The starting design is a 64-residue minibinder with four helices, modelled against the extensin-like C-terminal domain-containing protein from Paracoccus. All structures and outcomes here come from computation, and none has been measured.

Target sequence: MPPALAQAEFAVCRLALHALGVRFQPQPPIASDTDPACGIVRPVLLTDLGAGVAVDGAPVTTCQTALRLALWLRREVAPAAAALPGAPRVERIATGPGYQCRERVGDGSAKLSEHATGAAIDITGFGFSDGSRIDIASREAEGSMAEAFQKAVRHGACLYFTTVLGPGSNAAHDTHLHFDSAARKGGWRICE

Starting design: MEFDESLFKYFSDEVIEKLISLALNDPEYDVDDIEELLFNVLKDKFGGDEARELAREILREALE

This is the structural model for those sequences.
């Protein structure tokens, strides 16, 4: 991508985050001394997705990953929370760290994880205005609103990310949801 | 030097959706195109010279 196009894309994305009320801190470029494929040219550290939703984990991602997460919150997570008993508001999302220079977990490949470029985020749980929590877990045949909520927000993420994995995908994902924006040919998505 | 968040009140829902689409759908544009978008949003409220200066300021801060 030419530098002028990359600069404009970054600026537009940051304007969208600000207009949505997302709070973030620009970070110095990230590069790896051991793997030149790892890094983020213009990382952002997320602290709040707007709408009163704090982000635990201080994840570092690309701006576009942050923007997709903010849209998922507004369009999928908030409506799902409104269907829970008592209609509590989501006030907190727990995440992993975002950027990690490592290979993919659980598929046996030596391919670089999308976390290595800031294009991935792991979700571990949700906190609500009534003090309750829903942590990501295997919930086979639980028959609960926690199961319904978890499944709704998981599958809703497929509208915003090209890869969605979670409990049941493989053993590495039994306690979190994984979202990433890996390029997929032919409109292919992994929506598990 | 943080954004003047009060300027985002001039961004209609349509403008916000446009920004989201530009950010995620990877069409071709450069920094001058974004300055023009911001200028056009602001010009009816601030007059041409001030709107241009504000558009440049917003864009500069977005790049920091």

The binder lies along the target helix that includes A8, A11, V12, L15 and A19, covering these small or hydrophobic residues with its own F3, F8, I16, L19, A23, Y29, V31, I34, L38, A62 and L63. Binder I20 and L24 reach a second target helix around L67 and L71. Binder E5 and E17 form salt bridges with target R23 and R75. Each trial is compared with the current lead, initially this design, and mutations always refer to the binder.

## Trial 1: positions 53 and 63

E53R/L63K changes two residues of helix 4. E53 has no stable target contact, while L63 rests on target Q7 and A11. The predicted effect is neutral, and neither mutation is kept. R53 also stays clear of the target. K63 trades the leucine's packing for a backbone hydrogen bond to target R42, and binder Y29 gains hydrogen bonds to the target backbone, so losses and gains may cancel.

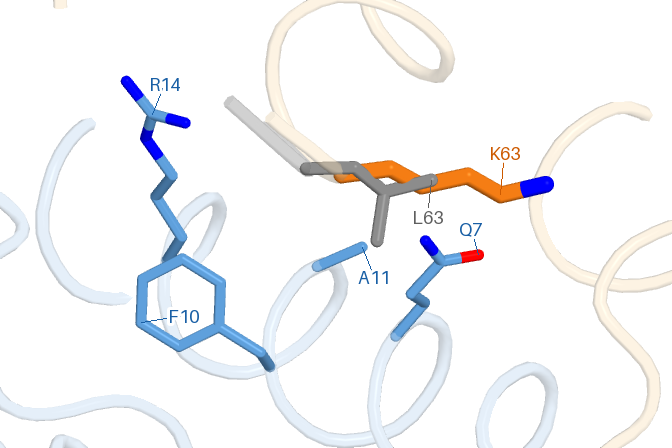
L63K beside target Q7, F10, A11 and R14, with the old side chain in gray, the new one in orange and target residues in blue. Dashes in these pictures mark polar contacts in a single prediction; some don't hold up in repeat predictions, and the text doesn't count them.

## Trial 2: positions 26, 38, 59 and 64

In D26W/L38I/L59T/E64A, the loop residue D26 starts near the like-charged target E9, and L38 packs against target L15. L59 and E64 only graze target A11 and R14. The predicted effect is strongly negative. W26 spreads over target M1, L5, A8, E9 and V12, but the binder shifts. I38 leaves L15, positions 59 and 64 lose contact, and binder Y29 comes off target A8 and E9. The new tryptophan surface apparently cannot make up for the disturbed packing.

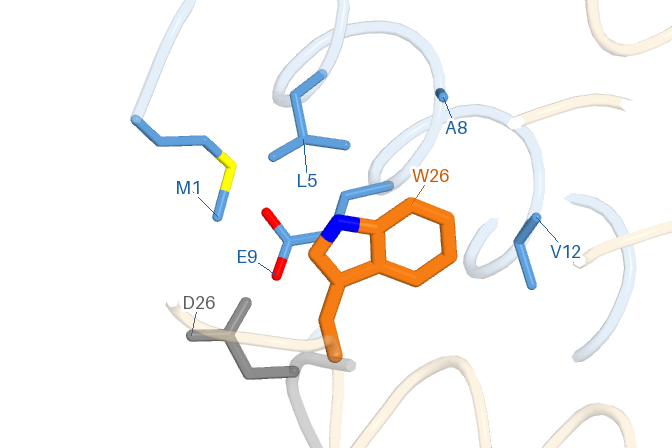
D26W with target M1, L5, A8, E9 and V12.

## Trial 3: positions 17 and 31

E17K/V31F replaces the glutamate paired with target R75 and the helix 3 valine lying on target Q7 and A8. Here the predicted effect is negative. F31 keeps the valine's partners, whereas K17 has no lasting contact. The likelier cause is the charge reversal, which removes a salt bridge and brings a positive side chain near an arginine.

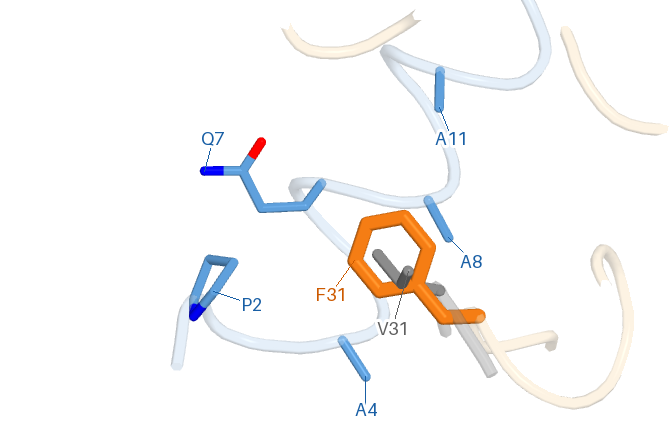
V31F near target A4, Q7, A8 and A11.

## Trial 4: positions 53 and 61

E53R/E61A removes two glutamates from helix 4, of which only E61 brushes the target, at R14. The predicted effect is negligible. R53 makes no stable contact and A61 remains at the fringe of R14, suggesting that neither side chain contributes much.

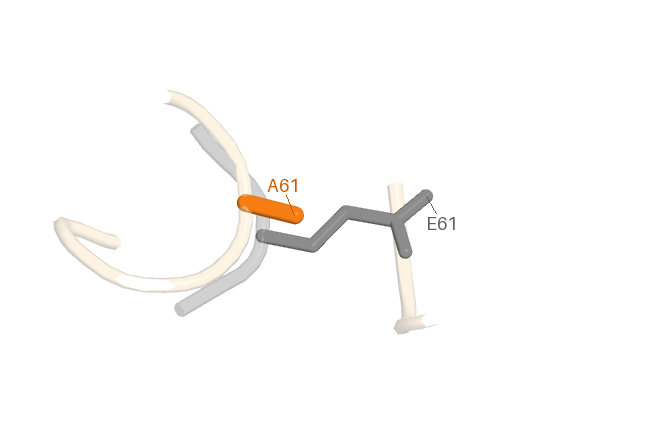
E61A, with no target residue close enough to draw.

## Trial 5: positions 5 and 8

E5K/F8V alters helix 1, where E5 pairs with target R23 and F8 covers target L15, H18 and A19. The pair has a neutral predicted effect, leaving the starting design as the current lead. K5 loses the salt bridge, and V8 reaches H18 and A19 but not L15. This edge of the interface seems to tolerate some loss of contact.

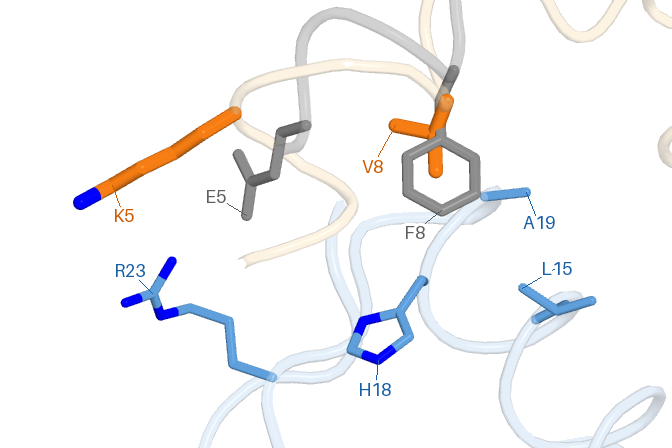
F8V and E5K with target L15, H18, A19 and R23.

## Trial 6: positions 3, 22, 31 and 63

F3I/L22M/V31F/L63K changes residues spread along the first target helix. F3 lies on target L15 and H18, L22 grazes V12, V31 meets Q7 and A8, and L63 meets Q7 and A11. The predicted effect is positive, and all four mutations enter the current lead.

M22 now packs on target V12, F31 retains Q7 and A8, and K63 packs on Q7 with a backbone hydrogen bond to it. I3 makes only light contact. Binder E5 engages target H18 and I34 adds target A8, while A62 loses a backbone hydrogen bond to target R14. Closer coverage of A8 and V12 is a plausible explanation, though no single mutation can be credited.

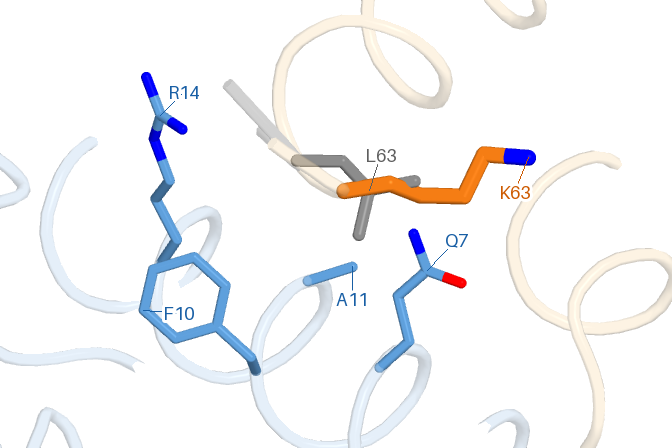
L63K with target Q7, F10, A11 and R14.

## Trial 7: positions 24 and 34

L24M/I34L makes two conservative swaps. L24, in helix 2, sits against target Q64, L67 and R68, and I34, in helix 3, covers target A8 and V12. Their predicted effect is negative. M24 gives up Q64 for L71, and L34 holds V12 but loses A8. Both remain hydrophobic, so side-chain shape probably matters at one or both sites.

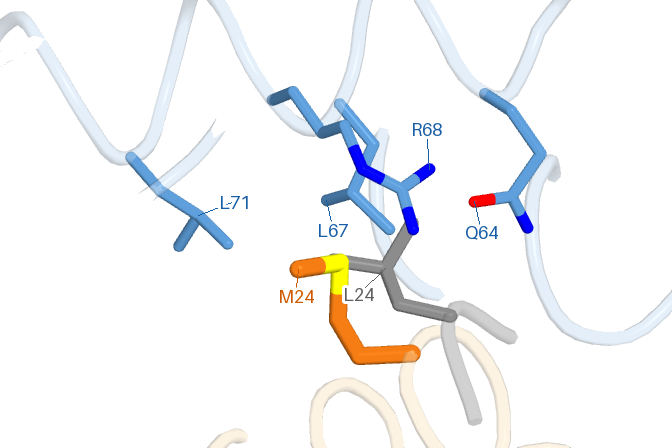
L24M among target Q64, L67, R68 and L71.

## Trial 8: positions 17 and 63

E17Q/K63I removes the charges from E17, the partner of target R75, and from K63, which contacts target Q7. The predicted effect is neutral. Q17 hydrogen-bonds to R75, and I63 still packs on Q7 without the backbone bond. Set beside trial 3, this suggests that a neutral hydrogen-bond acceptor can serve R75 where lysine cannot.

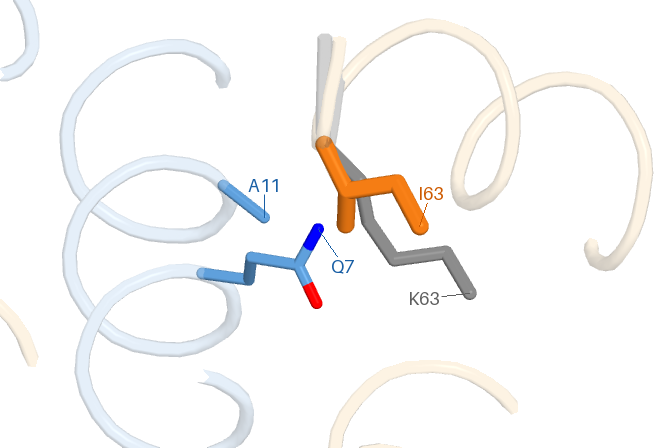
K63I beside target Q7 and A11.

## Trial 9: positions 58 and 64

I58M/E64Q acts near the binder's C-terminus, where I58 skims target L15 and E64 skims target F10 and R14. The predicted effect proves positive, and both mutations are carried into the current lead. The new residues make the same faint contacts as the old ones, so the contacts do not explain the gain.

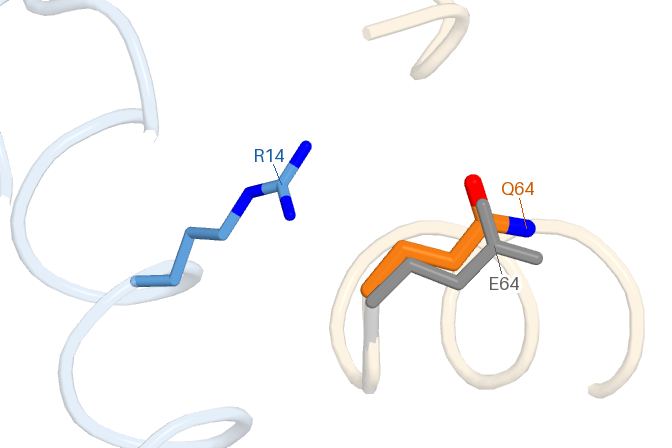
E64Q near target R14.

## Trial 10: positions 24 and 34

L24I/I34S moves the side-chain branch of the residue lying on target Q64, L67 and R68, and puts a small polar residue in place of the isoleucine over target A8 and V12. A large negative effect is predicted. I24 loses Q64, and S34 scarcely reaches V12. Binder M22, F31 and L38 also lose packing on target V12, Q7 and L15, respectively. That spread suggests I34 supports the surrounding hydrophobic face as well as making its own contacts.

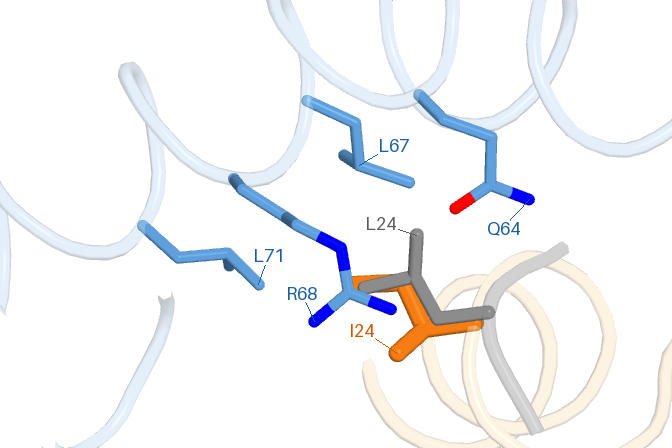
L24I with target Q64, L67, R68 and L71.

## Trial 11: positions 61 and 64

E61L/Q64R changes two residues near target R14. In the current lead, E61 hydrogen-bonds to it through the backbone, and binder Q64 lightly touches it and target F10. The predicted effect is negligible. L61 keeps the bond and R64 stays peripheral, as might be expected when the main interaction does not need a particular side chain.

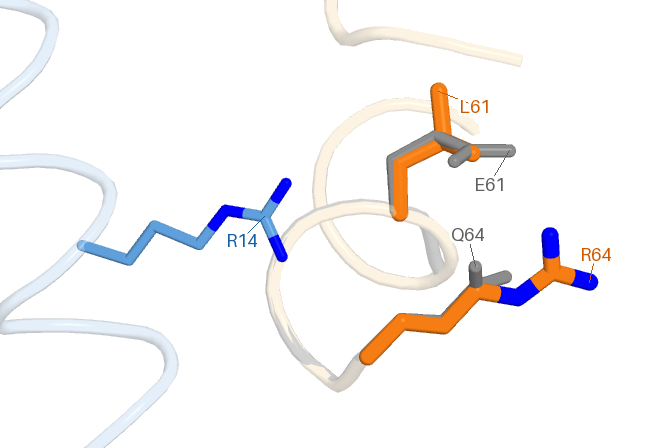
Q64R and E61L beside target R14.

## Trial 12: positions 24, 29, 61 and 62

L24S/Y29N/E61Q/A62D involves L24 on the second target helix, the loop residue Y29 on target A8, E9 and V12, E61 at target R14, and A62 on target A11 and L15. Together they have a negative predicted effect. S24 and N29 retain only glancing contacts, and Q61 has no stable one. D62 gains a salt bridge with R14 but leaves L15, and binder E5 pairs with target R23. The added charge pairs seem unable to replace the lost packing.

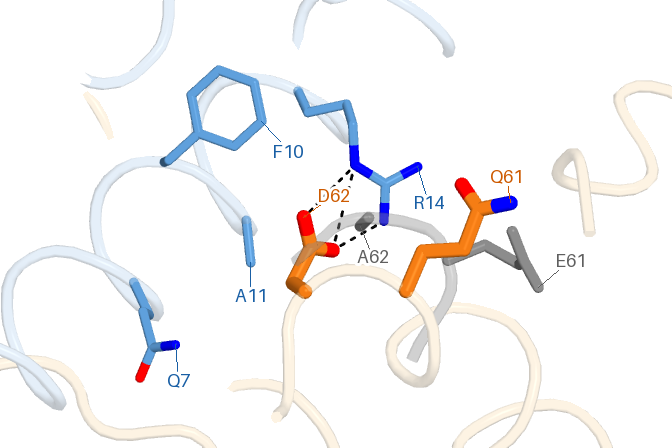
A62D and E61Q near target Q7, F10, A11 and R14, with the old binder laid onto the new pose.

## Trial 13: positions 3, 24, 29 and 61

I3V/L24M/Y29G/E61Y again alters L24, Y29 and E61, with the same starting contacts, along with I3, which brushes target R14, L15 and H18. The predicted effect is negative. Y61 packs and hydrogen-bonds with R14 and H18, while V3 just reaches H18. However, G29 has no stable contact, and M24 holds only target R68 and L71. Uncovering the patch beneath Y29 and moving off target L67 probably outweigh the gain at position 61.

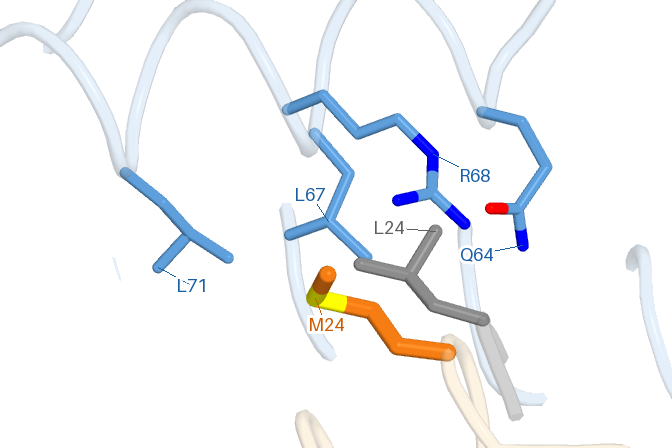
L24M beside target Q64, L67, R68 and L71.

## Trial 14: positions 34 and 58

I34E/M58V introduces a charge where I34 covers target A8 and V12, and shortens M58, which lightly contacts target L15. The predicted effect is sharply negative. The model cannot place this binder with confidence, so no new contacts can be assigned. The likely problem is the cost of burying a carboxylate against nonpolar residues, although V58 may contribute.

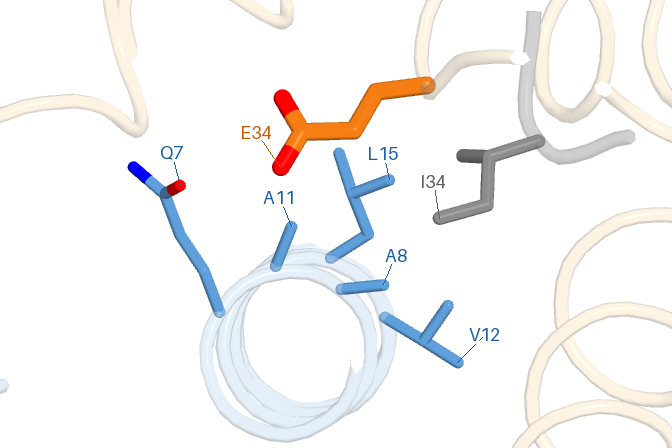
I34E near target A8, A11, V12 and L15, with the variant laid onto the earlier design's pose.

## Trial 15: positions 20, 24, 27 and 59

I20V/L24Y/P27F/L59G changes I20, on target L71, and L24, on target Q64, L67 and R68. P27 and L59 only skim target L5 and A11. The set gives a negative predicted effect. V20 packs on target L20 and L71. Y24 meets target R68 and L71 and hydrogen-bonds to the backbone of target L159, but leaves Q64 and L67. F27 and G59 make no stable contact. Tyrosine may fit the leucine's site poorly, and glycine may also weaken helix 4.

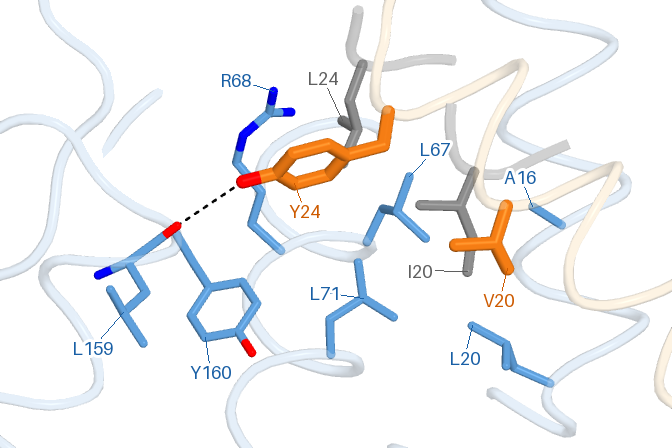
L24Y and I20V with target L20, L67, R68, L71 and L159.

## Trial 16: positions 1, 24, 62 and 63

M1N/L24Y/A62V/K63W replaces the binder's M1, which has no stable contact, together with L24 on the second target helix, A62 on target A11 and L15, and K63 on target Q7. For this combination the predicted effect is negative. N1 stays free, and Y24 trades target Q64 for L71. V62 keeps its packing and takes over the backbone bond to target R14 from E61, while W63 adds hydrogen bonds to target Q7 and R42. The contacts offer no clear explanation, though L24 has again been replaced.

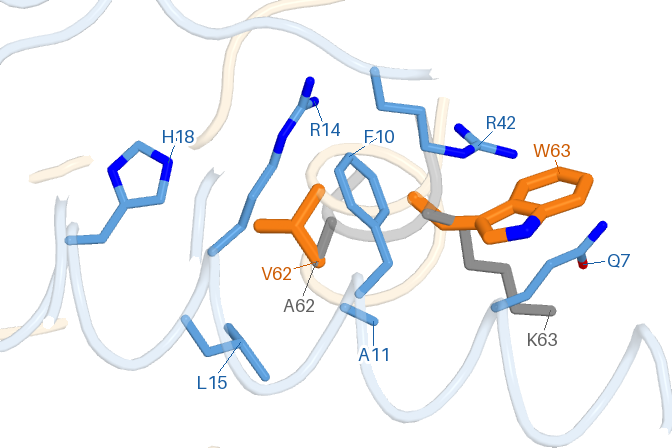
A62V and K63W with target Q7, A11, R14, L15 and R42.

## Trial 17: positions 22 and 34

M22R/I34P changes two residues that pack on target V12, with I34 also covering target A8. The predicted effect is large and negative. No reliable pose emerges. Arginine would bring a charge to a nonpolar patch and proline could distort helix 3, so either might be responsible.

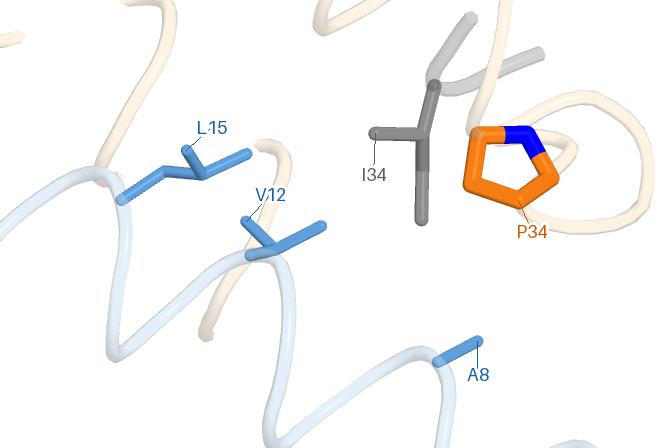
I34P near target A8, V12 and L15, with the variant laid onto the earlier design's pose.

## Trial 18: positions 5 and 62

E5Y/A62Q enlarges E5, which packs and hydrogen-bonds with target H18, and A62, which sits on target A11 and L15. A negative effect is predicted. The binder adopts a different pose, with Y5 on target V12 and Q62 lacking stable contact. Since position 5 accepted lysine in trial 5, crowding at position 62 is a reasonable suspect, but the two mutations are not separated.

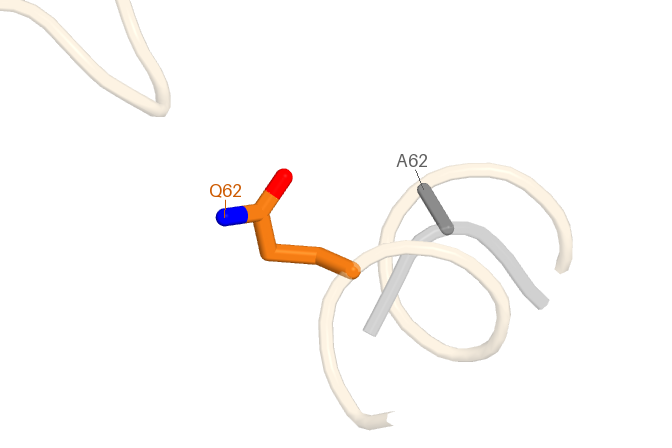
A62Q with the old binder laid onto the new pose and no target residue close enough to draw.

## What this target wants

The best design overall comes from trial 9 and carries F3I/L22M/V31F/I58M/L63K/E64Q. Its interface is modelled with confidence, and its predicted binding is much better than that of the starting design.

Final design: MEIDESLFKYFSDEVIEKLISMALNDPEYDFDDIEELLFNVLKDKFGGDEARELAREMLREAKQ

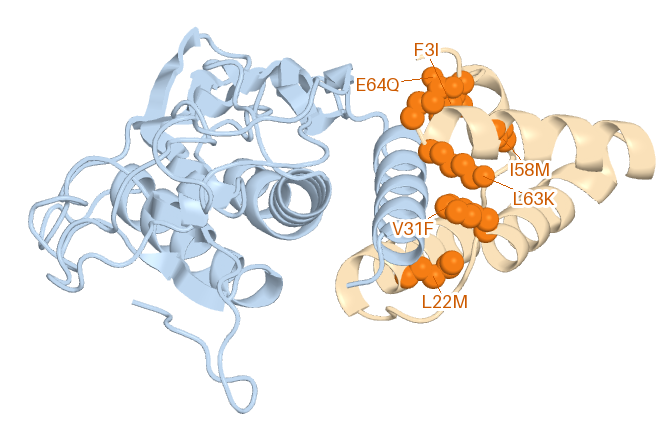
The final complex, with the target in pale blue, the binder in pale orange and side chains that differ from the start as orange spheres.

The predictions favor continuous hydrophobic coverage of target A8, A11, V12, L15 and A19. Binder I34, M22, A23, Y29 and F31 surround the A8 and V12 patch, while F8, I16, L19, L38 and A62 cover the rest. On the second target helix, they favor leucine at position 24, with I20 alongside. Every variant replacing L24, Y29, I34 or A62 does worse, although each carries other mutations too. The best-supported choices are therefore leucine at 24, a large aromatic at 29, isoleucine at 34 and a small nonpolar residue at 62.

At the rim, the predictions favor glutamate or glutamine at position 17, facing target R75, and tolerate several side chains at 53, 61, 63 and 64. They argue against charged, small polar or helix-breaking residues over target A8 and V12, against a positive charge facing R75, and against gaining peripheral hydrogen bonds or salt bridges at the expense of central packing.